# Fitting a Nanobody to a Mixed Polar and Aromatic Surface

The target is the ketosteroid isomerase-related protein from Lactobacillaceae, and the binder is a nanobody. The site poses a mixed chemical problem. Exposed aromatic rings call for nonpolar contact, acidic and basic side chains call for opposite charges, and a stretch of accessible backbone calls for hydrogen bonds. A good binder must meet all three demands at once. Everything below, structures and outcomes alike, was computed from models of the complex, not measured.

Target sequence: MNNTDLPQVINQFVEYTNSENSKDFINLFAEEAILNDWGRIFKGRDSISEWNKNENIGKKSRFQILDSHETAVNNWMVQIKVNGNGFNGTGPMEFKISDNHILSIRILPN

Starting binder sequence: QVKLEESGGGLVQAGGSLRLSCAASGSTSIIYSIGWFRQAPGKEREFVADILVRDNIPYYADSVKGRFTIYRDNYKNTVYLQMNSLKPEDTAVYYCNARPRDSYEGYWGQGTQVTVSS

A model of the two together, with the target as the first chain:
Amino acid sequence: MNNTDLPQVINQFVEYTNSENSKDFINLFAEEAILNDWGRIFKGRDSISEWNKNENIGKKSRFQILDSHETAVNNWMVQIKVNGNGFNGTGPMEFKISDNHILSIRILPN
Amino acid sequence: QVKLEESGGGLVQAGGSLRLSCAASGSTSIIYSIGWFRQAPGKEREFVADILVRDNIPYYADSVKGRFTIYRDNYKNTVYLQMNSLKPEDTAVYYCNARPRDSYEGYWGQGTQVTVSS
């Protein structure tokens, strides 16, 4: 709902996606970060970069944050509307963060 | 809506091969990706492989890379999972899953049993 309290790294995840800034996007992730998209596990920046190319910025995804809340210290559930040449829908992304880096993102089937 | 019908499971010796099929019917134009999860007794369901429908880009779990191949037949709305060099730890019920492009609500098949004996 309100993203004024949202950690900067999560706002940057959205901003760099929307501006197609893949270099800065990848640098948001911790070196051993894990992205879990629909059960697909992408470990580390190189693997996440392939996901970004094939399914995110490479598909010209545009994100709009609809709501967010902290579920535990440094663990955020963010409702995101996605438009682009790939997925077009709304759903939750769960972020785990540390300082100014993303440790993990989960997008699961339900 | 989308319906998924699996086939091709069975019993095979370790080192052997099987090919699973998943035929999709209904509103198949909404499918973003389609593929396979599996669940062994007492374990959580886990991702195996899927393929992006428009781009034909496959993804694999680390545990099956190099042994399993996923591919599509565009004319029949069918996805195949070729499973080579099977191991006893591949024993599970294999579920077809379709991810729609407009929702996080996936479509699931009924599952097909794969049993790998040593």

Residues are counted sequentially along each chain, not by an antibody numbering scheme.

In the starting model, the binder's Y32 (CDR1) hydrogen-bonded to the target's E55 and packed on its G86 and F87. In CDR2, D50 and D55 formed salt bridges with the target's R40 and K59, while Y59 lay against R40, F42 and E55. In CDR3, R99 paired with the target's D37 and packed on W38, and Y104 covered F87, G91, P92 and I107. This design was the first baseline.

## 1. Y59Q/R99I

Y59Q/R99I — predicted call: no difference. The baseline stayed as it was. In CDR2, Q59 kept the hydrogen bond to the target's E55 and the contact with F42, but lost the packing on R40 and E55. In CDR3, I99 still packed on W38 but gave up the salt bridge with D37. The isoleucine also removed a positive charge from beside the target's R40, which may have softened the loss.

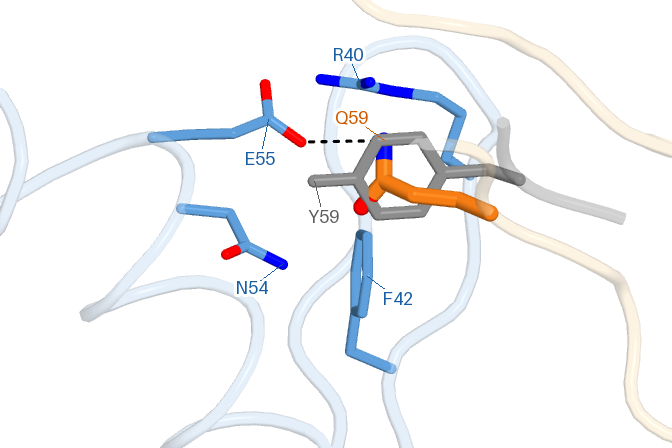
Close-up of Y59Q, with the old side chain in gray, the new one in orange, and the target's R40, F42, N54 and E55 in blue. These views use one predicted model apiece and draw its polar contacts as dashes; the description keeps to bonds found in a majority of the models.

## 2. D102N

Binding with D102N was predicted to improve, and the change was carried forward. Residue 102, in CDR3, lay at the edge of the target's F87, N88 and G89 both before and after, so its own contacts do not explain the gain. Elsewhere, the binder's Y59 gained a hydrogen bond to the target's N54, and Y104 exchanged P92 for T90. Possibly a neutral amide suits this uncharged stretch better than an acid does.

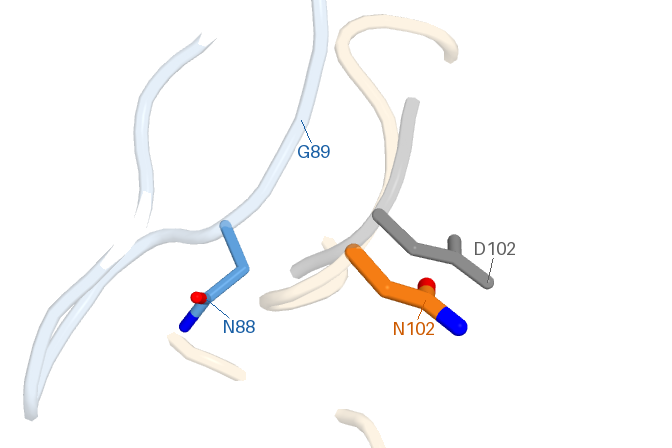
Close-up of D102N beside the target's N88 and G89.

## 3. R99N/Y104D/G106A

The interaction made by the R99N/Y104D/G106A variant was predicted to lose a great deal of strength against the baseline, which was kept. All three changes lie in CDR3. R99 had paired with the target's D37 and packed on W38; N99 only grazed W38. Y104 had covered F87, T90, G91, I107 and P109; D104 held no lasting contact. A106 did gain packing on W38. The likely cost was the lost charge pair and aromatic surface together, though no single change can be blamed.

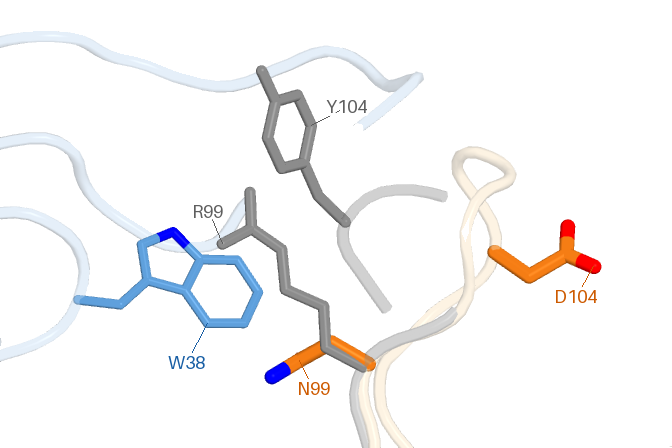
Close-up of Y104D and R99N near the target's W38, with the old binder laid onto the new pose.

## 4. T28I/R101Q/Y104S

Logged outcome for T28I/R101Q/Y104S: binder predicted to be tighter than the baseline. All three changes were carried forward. Residue 28, in CDR1, touched nothing before or after. In CDR3, the side chain of Q101 hydrogen-bonded to the backbone of the target's G86 and N88, where R101 had only a backbone-to-backbone bond with N88; the new backbone bond went to G89. S104 gave up the tyrosine's broad packing and merely neared N110. Y59 lost its contacts with N54 and E55 but bonded to the backbone of I41. The contacts alone do not settle why the trade paid; perhaps a small polar residue suits position 104 better than a bulky ring.

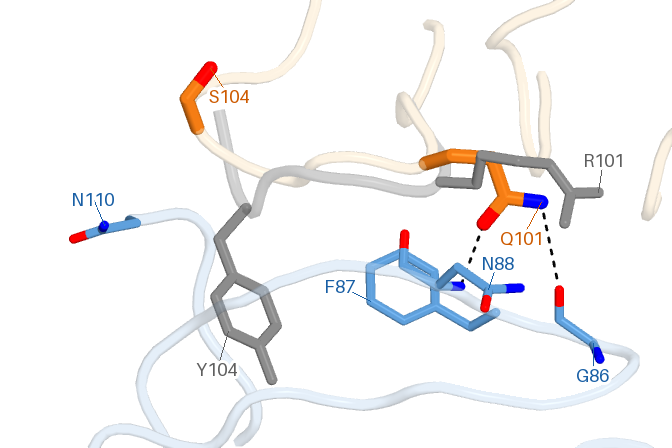
Close-up of Y104S and R101Q near the target's G86, F87, N88 and N110, with the old binder laid onto the new pose.

## 5. Y32G/D55Q/Y59Q

Y32G/D55Q/Y59Q — predicted call: much worse. The baseline was retained. In it, Y32 bonded to the target's E55 and packed on G86 and F87, D55 formed a salt bridge with K59, and Y59 packed on R40 and F42. The variant gave no reliable placement, so its new contacts cannot be read. Two aromatic rings and a negative charge disappeared together, which plausibly left too little to hold the site, but the shares cannot be divided here.

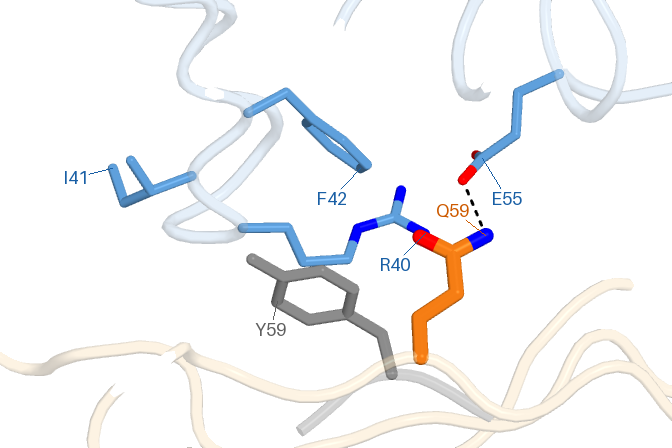
Close-up of Y59Q with the target's R40, I41, F42 and E55.

## 6. Y32W/R99S

Binding with Y32W/R99S was predicted to worsen greatly, so the baseline stood. Tryptophan keeps an aromatic ring at position 32 but lacks the tyrosine's hydroxyl. Serine at position 99 cannot replace the arginine's charge, which had paired with the target's D37, or its reach across W38 and F87. The model was too unsure of the pose to show what replaced these contacts. Loss of the charge pair is a reasonable suspect, not a proven one.

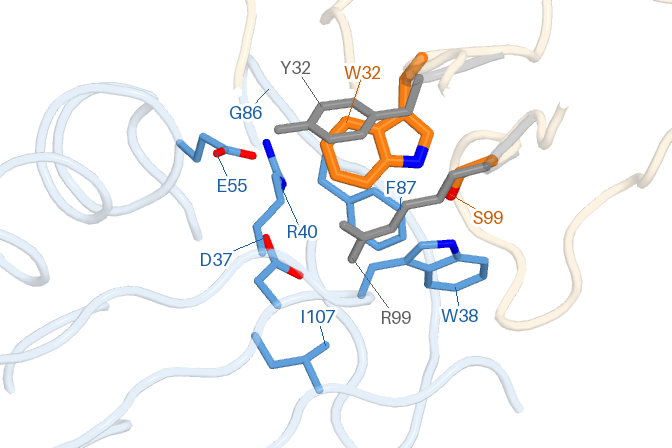
Close-up of Y32W and R99S among target residues including D37, W38, E55 and F87, with the variant laid onto the earlier design's pose.

## 7. D50G/I57L/S103F

The interaction made by the D50G/I57L/S103F variant was predicted to lose strength against the baseline, which remained in place. In CDR2, G50 lost both the packing and the salt bridge that D50 had made with the target's R40, while L57 packed on N54 just as I57 had. In CDR3, F103 gained wide contact with V82, F87, G89, T90, G91 and I107. Y59, however, lost F42 and its bond to the backbone of I41. The added nonpolar contact apparently did not repay the losses, of which the missing acid opposite R40 is the clearest.

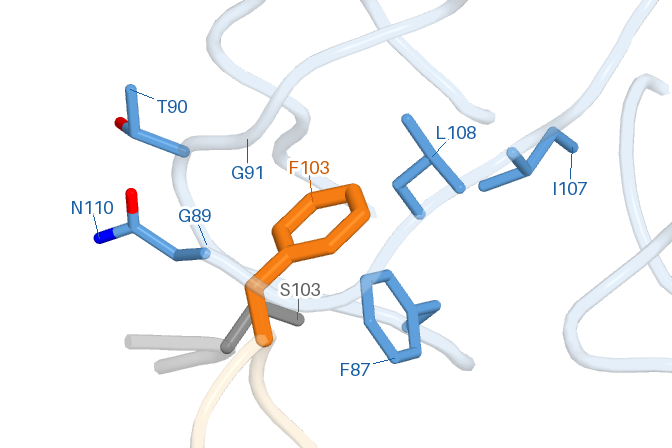
Close-up of S103F with target residues including F87, T90, I107 and N110.

## 8. Y32W/R54E/G106V

Logged outcome for Y32W/R54E/G106V: binder predicted to be on par with the baseline, which was not replaced. W32 lost the hydrogen bond to the target's E55 but packed on E55, K59, G86 and F87. In CDR2, E54 exchanged the arginine's bond to the backbone of N85 for a salt bridge with K59. In CDR3, V106 packed on W38, which G106 had only skirted. Gains and losses may simply have balanced, with an acid facing a lysine and larger nonpolar side chains offsetting the lost hydrogen bonds.

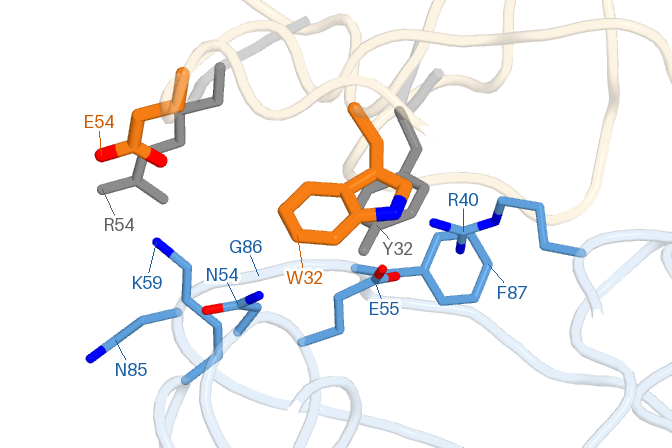
Close-up of Y32W and R54E with target residues including E55, K59, N85 and F87.

## 9. I30S

I30S — predicted call: no difference. The baseline was unchanged. Residue 30 lies in CDR1, yet neither the isoleucine nor the serine made a lasting contact with the target. Exchanging a nonpolar side chain for a small polar one therefore had little to disturb at the interface.

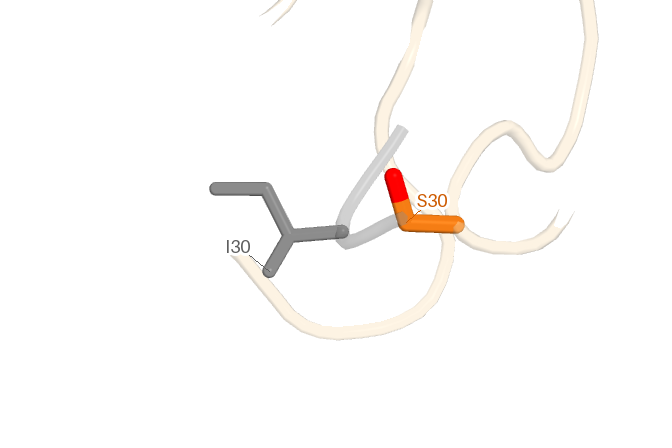
Close-up of I30S, with no target residue near enough to be drawn.

## 10. R54G/R99F/N102Q

Binding with R54G/R99F/N102Q was predicted to worsen greatly, and the baseline was kept. F99 still packed on the target's W38 and F87, but the salt bridge with D37 was gone. G54 lost the arginine's bond to the backbone of N85, and Q102 stayed at the fringe of N88, as N102 had. Y59 regained N54 and E55 but lost its packing on R40. Nonpolar contact at position 99 probably could not stand in for the lost charge, though the three changes were not separated.

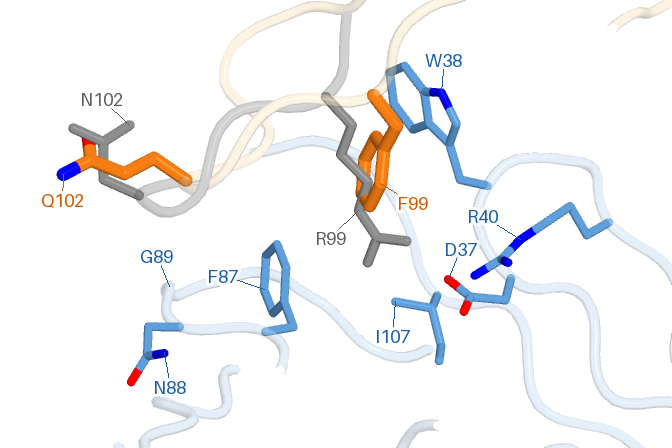
Close-up of R99F and N102Q with target residues including D37, W38, F87 and N88.

## 11. Y59W/R99Q

The interaction made by the Y59W/R99Q variant was predicted to lose much of its strength against the baseline, which stayed. Y59 had packed on the target's R40 and F42 and bonded to the backbone of I41. Tryptophan keeps the aromatic character but is larger and has no hydroxyl. Glutamine is polar but uncharged, so it cannot form the salt bridge R99 made with D37. No dependable pose emerged, leaving the balance between the two changes unknown.

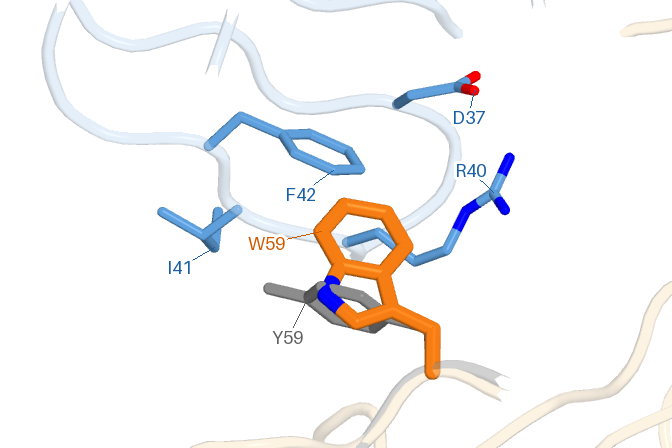
Close-up of Y59W with the target's D37, R40, I41 and F42, the variant laid onto the earlier design's pose.

## 12. R99W/S103K

Logged outcome for R99W/S103K: binder predicted to be far looser than the baseline, which was retained. R99 had combined a charge pair with D37 and packing on the target's W38 and F87; tryptophan could offer only the packing. S103 had sat at the margin of F87, where lysine brought a longer, charged side chain. The modeled placement could not be trusted, so the cause remains open, but moving the positive charge away from position 99 may have cost the pairing with D37.

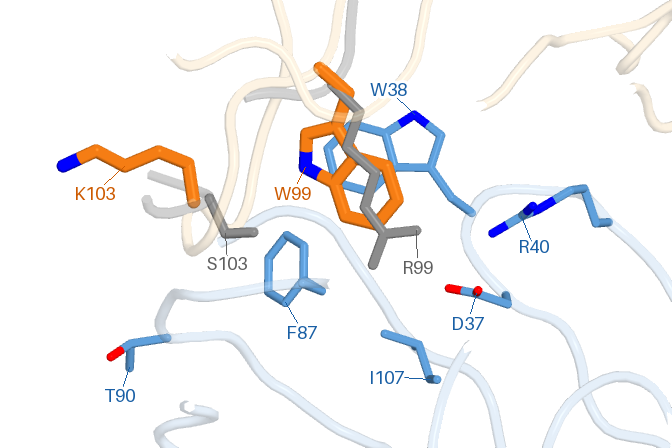
Close-up of R99W and S103K with target residues including D37, W38, F87 and T90, the variant laid onto the earlier design's pose.

## 13. R99E/Q101L/G106T

R99E/Q101L/G106T — predicted call: much worse. The baseline held its place. Q101 had bonded to the backbone of the target's G86 and N88, which leucine's side chain cannot do. G106 had only brushed W38, and threonine added bulk there. R99E reversed a charge, setting an acid where the arginine had paired with the acidic D37; repulsion is a plausible contributor. With no settled pose, the three effects cannot be told apart.

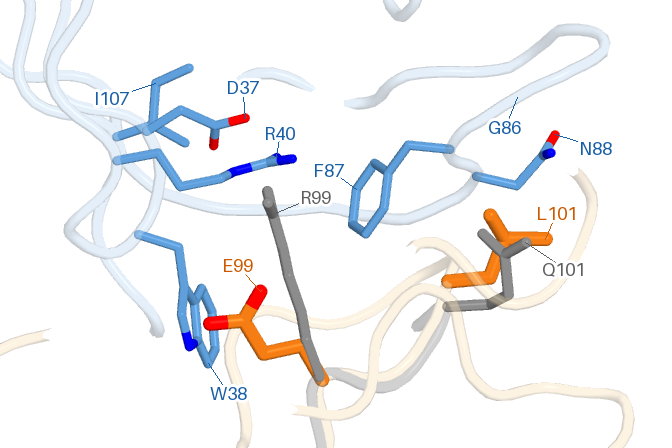
Close-up of R99E and Q101L with target residues including D37, W38, G86 and N88, the variant laid onto the earlier design's pose.

## 14. Q101R/N102D/S104Y

Binding with Q101R/N102D/S104Y was predicted to worsen greatly, so the baseline did not move. All three changes restored starting residues in CDR3. R101 kept a backbone-to-backbone bond with the target's N88 but lost the glutamine's side-chain bonds. D102 remained at the edge of F87, N88 and G89. Y104 packed on W38, F87, G91, P92 and I107, far more than S104 had touched. More contact thus accompanied a weaker prediction; the returning acid or the bulky ring may be responsible.

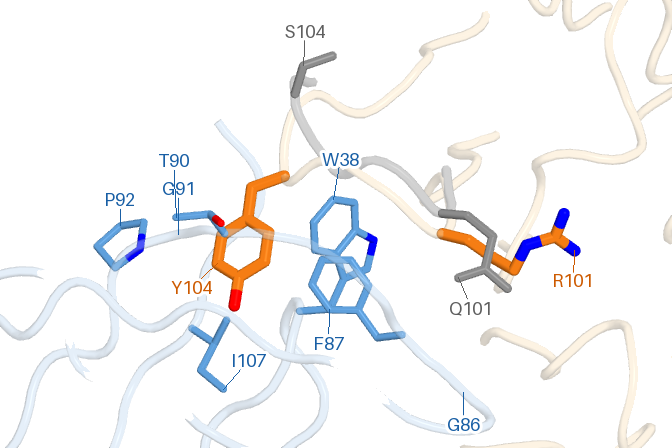
Close-up of S104Y and Q101R with target residues including W38, F87, G91 and I107, the old binder laid onto the new pose.

## 15. Q101R

The interaction made by the Q101R variant was predicted to keep the strength of the baseline, which stayed. R101 again lost the side-chain bonds to the backbone of the target's G86 and N88, keeping a backbone-to-backbone bond with N88. Y59 regained N54 and E55, which may have compensated. This single change also clarifies the previous candidate: Q101R alone does not account for that large loss, which points to N102D, S104Y or the combination.

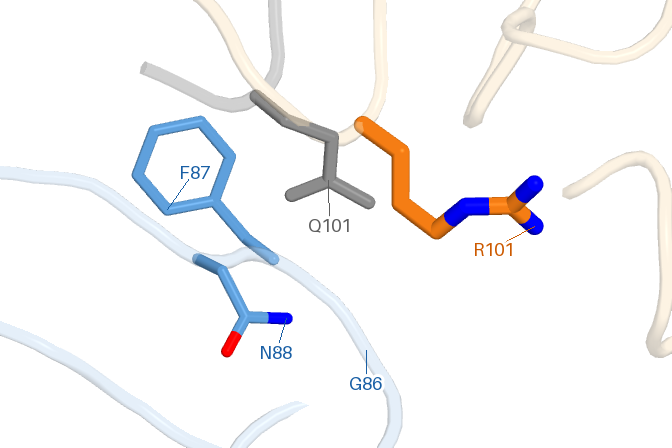
Close-up of Q101R with the target's G86, F87 and N88.

## 16. P58K/G106A

Logged outcome for P58K/G106A: binder predicted to be tighter than the baseline. Both changes were carried forward. Residue 58, in CDR2, made no lasting contact as proline or as lysine. In CDR3, A106 packed on the target's W38, which G106 had only approached. Y59 regained its hydrogen bonds to N54 and E55 while losing the one to the backbone of I41. Alanine's small nonpolar side chain probably suits the tryptophan, but a contribution from P58K cannot be excluded.

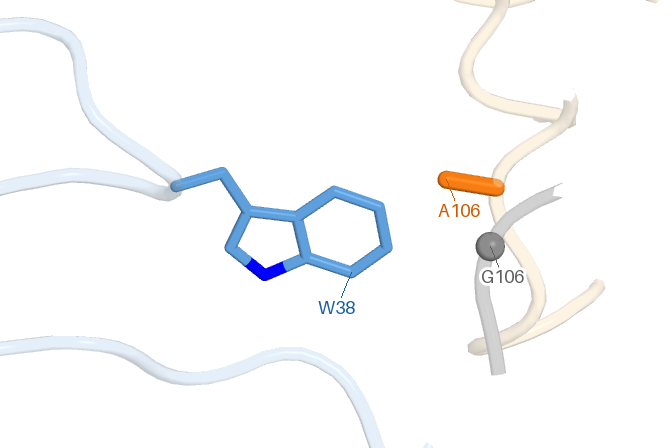
Close-up of G106A beside the target's W38.

## 17. V53I

V53I — predicted call: no difference. The baseline carried on. Position 53, in CDR2, did not touch the target with either side chain. The backbone-to-backbone bond between the binder's S103 and the target's N88 disappeared, without a visible penalty. The change was also mild, one nonpolar side chain replacing another slightly smaller one.

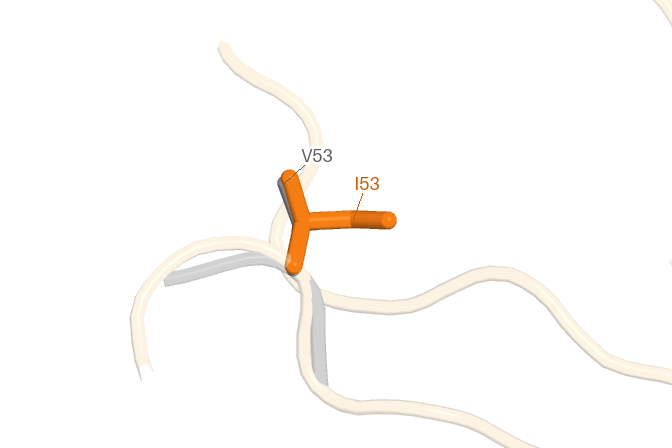
Close-up of V53I, with no target residue near enough to be drawn.

## 18. Y32G

Binding with Y32G was predicted to worsen greatly, and the baseline remained. Y32 had hydrogen-bonded to the target's E55 and packed on E55, G86 and F87; G32 made no lasting contact. Y59 also lost its packing on R40, and N102 its hydrogen bond to N88. Glycine has no side chain to supply either the ring or the hydroxyl, the likely reason for the loss. Made alone, this change shows that losing Y32 could by itself account for much of the earlier failure of Y32G/D55Q/Y59Q.

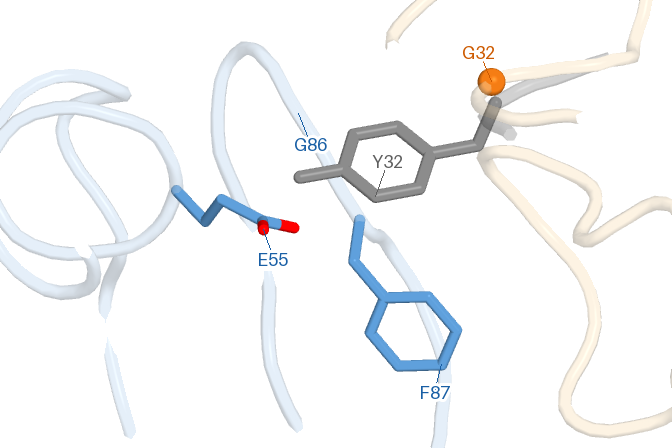
Close-up of Y32G with the target's E55, G86 and F87.

## 19. E105T

The interaction made by the E105T variant was predicted to keep the strength of the baseline, which was left unchanged. Residue 105, in CDR3, only skimmed the target's W38 as glutamate and did the same as threonine. Removing its negative charge seemed to matter little, presumably because the side chain had no partner on the target.

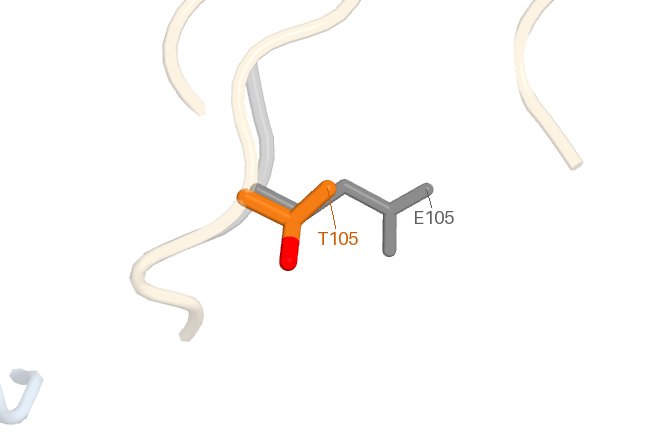
Close-up of E105T, with no target residue near enough to be drawn.

## The final design

The overall best was the baseline standing after P58K/G106A. It carried T28I, P58K, R101Q, D102N, Y104S and G106A, and was predicted to bind far better than the starting design.

Final binder sequence: QVKLEESGGGLVQAGGSLRLSCAASGSISIIYSIGWFRQAPGKEREFVADILVRDNIKYYADSVKGRFTIYRDNYKNTVYLQMNSLKPEDTAVYYCNARPQNSSEAYWGQGTQVTVSS

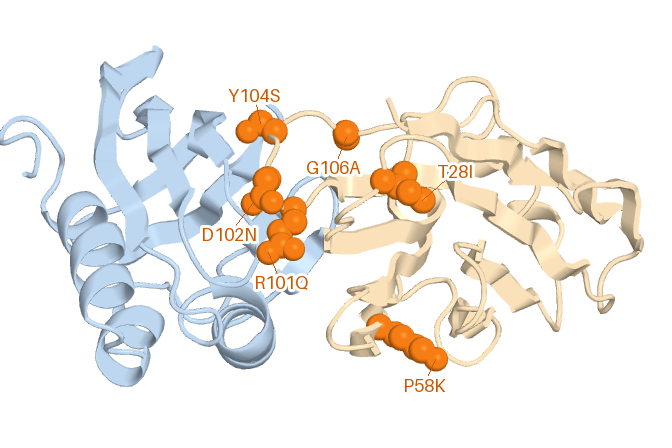
The whole final complex, with the target in pale blue, the binder in pale orange, and the side chains that differ from the start as orange spheres.

## What this target wants from a binder

The predictions favor a tyrosine at position 32, where a ring meets the target's G86 and F87 and a hydrogen bond reaches E55. Glycine there was costly on its own. Tryptophan drew level in one combination and failed in another, so it is a possible substitute, not a secure one.

Position 99 appears to want a positive charge facing D37, along with contact to W38. Replacing the arginine accompanied a large loss in six of seven combinations. The exception was R99I beside Y59Q, and no replacement was tested alone. Around it, the model keeps acids at 50 and 55 opposite the target's R40 and K59, and a tyrosine at 59 near R40, F42 and E55. Changes at these three positions came only in company, so their individual worth is less certain.

Along the target's exposed backbone from G86 to T90, the predictions favor modest polar side chains. Asparagine at 102 beat aspartate in a direct comparison. At 101, glutamine and arginine were equivalent. Serine at 104 belonged to an improved combination, while aspartate and a returning tyrosine there belonged to much weaker ones. At 106, alanine's small nonpolar contact with W38 looks favorable, though it improved the design only alongside P58K.

The changes to avoid are removing the ring at 32, giving up the positive charge at 99 without a tested replacement, and restoring the acid at 102. Bulk at 103 or 104 also deserves caution: it can add contacts without improving the prediction. Positions 30, 53 and 105 tolerated the single changes tried and offer little leverage on this surface.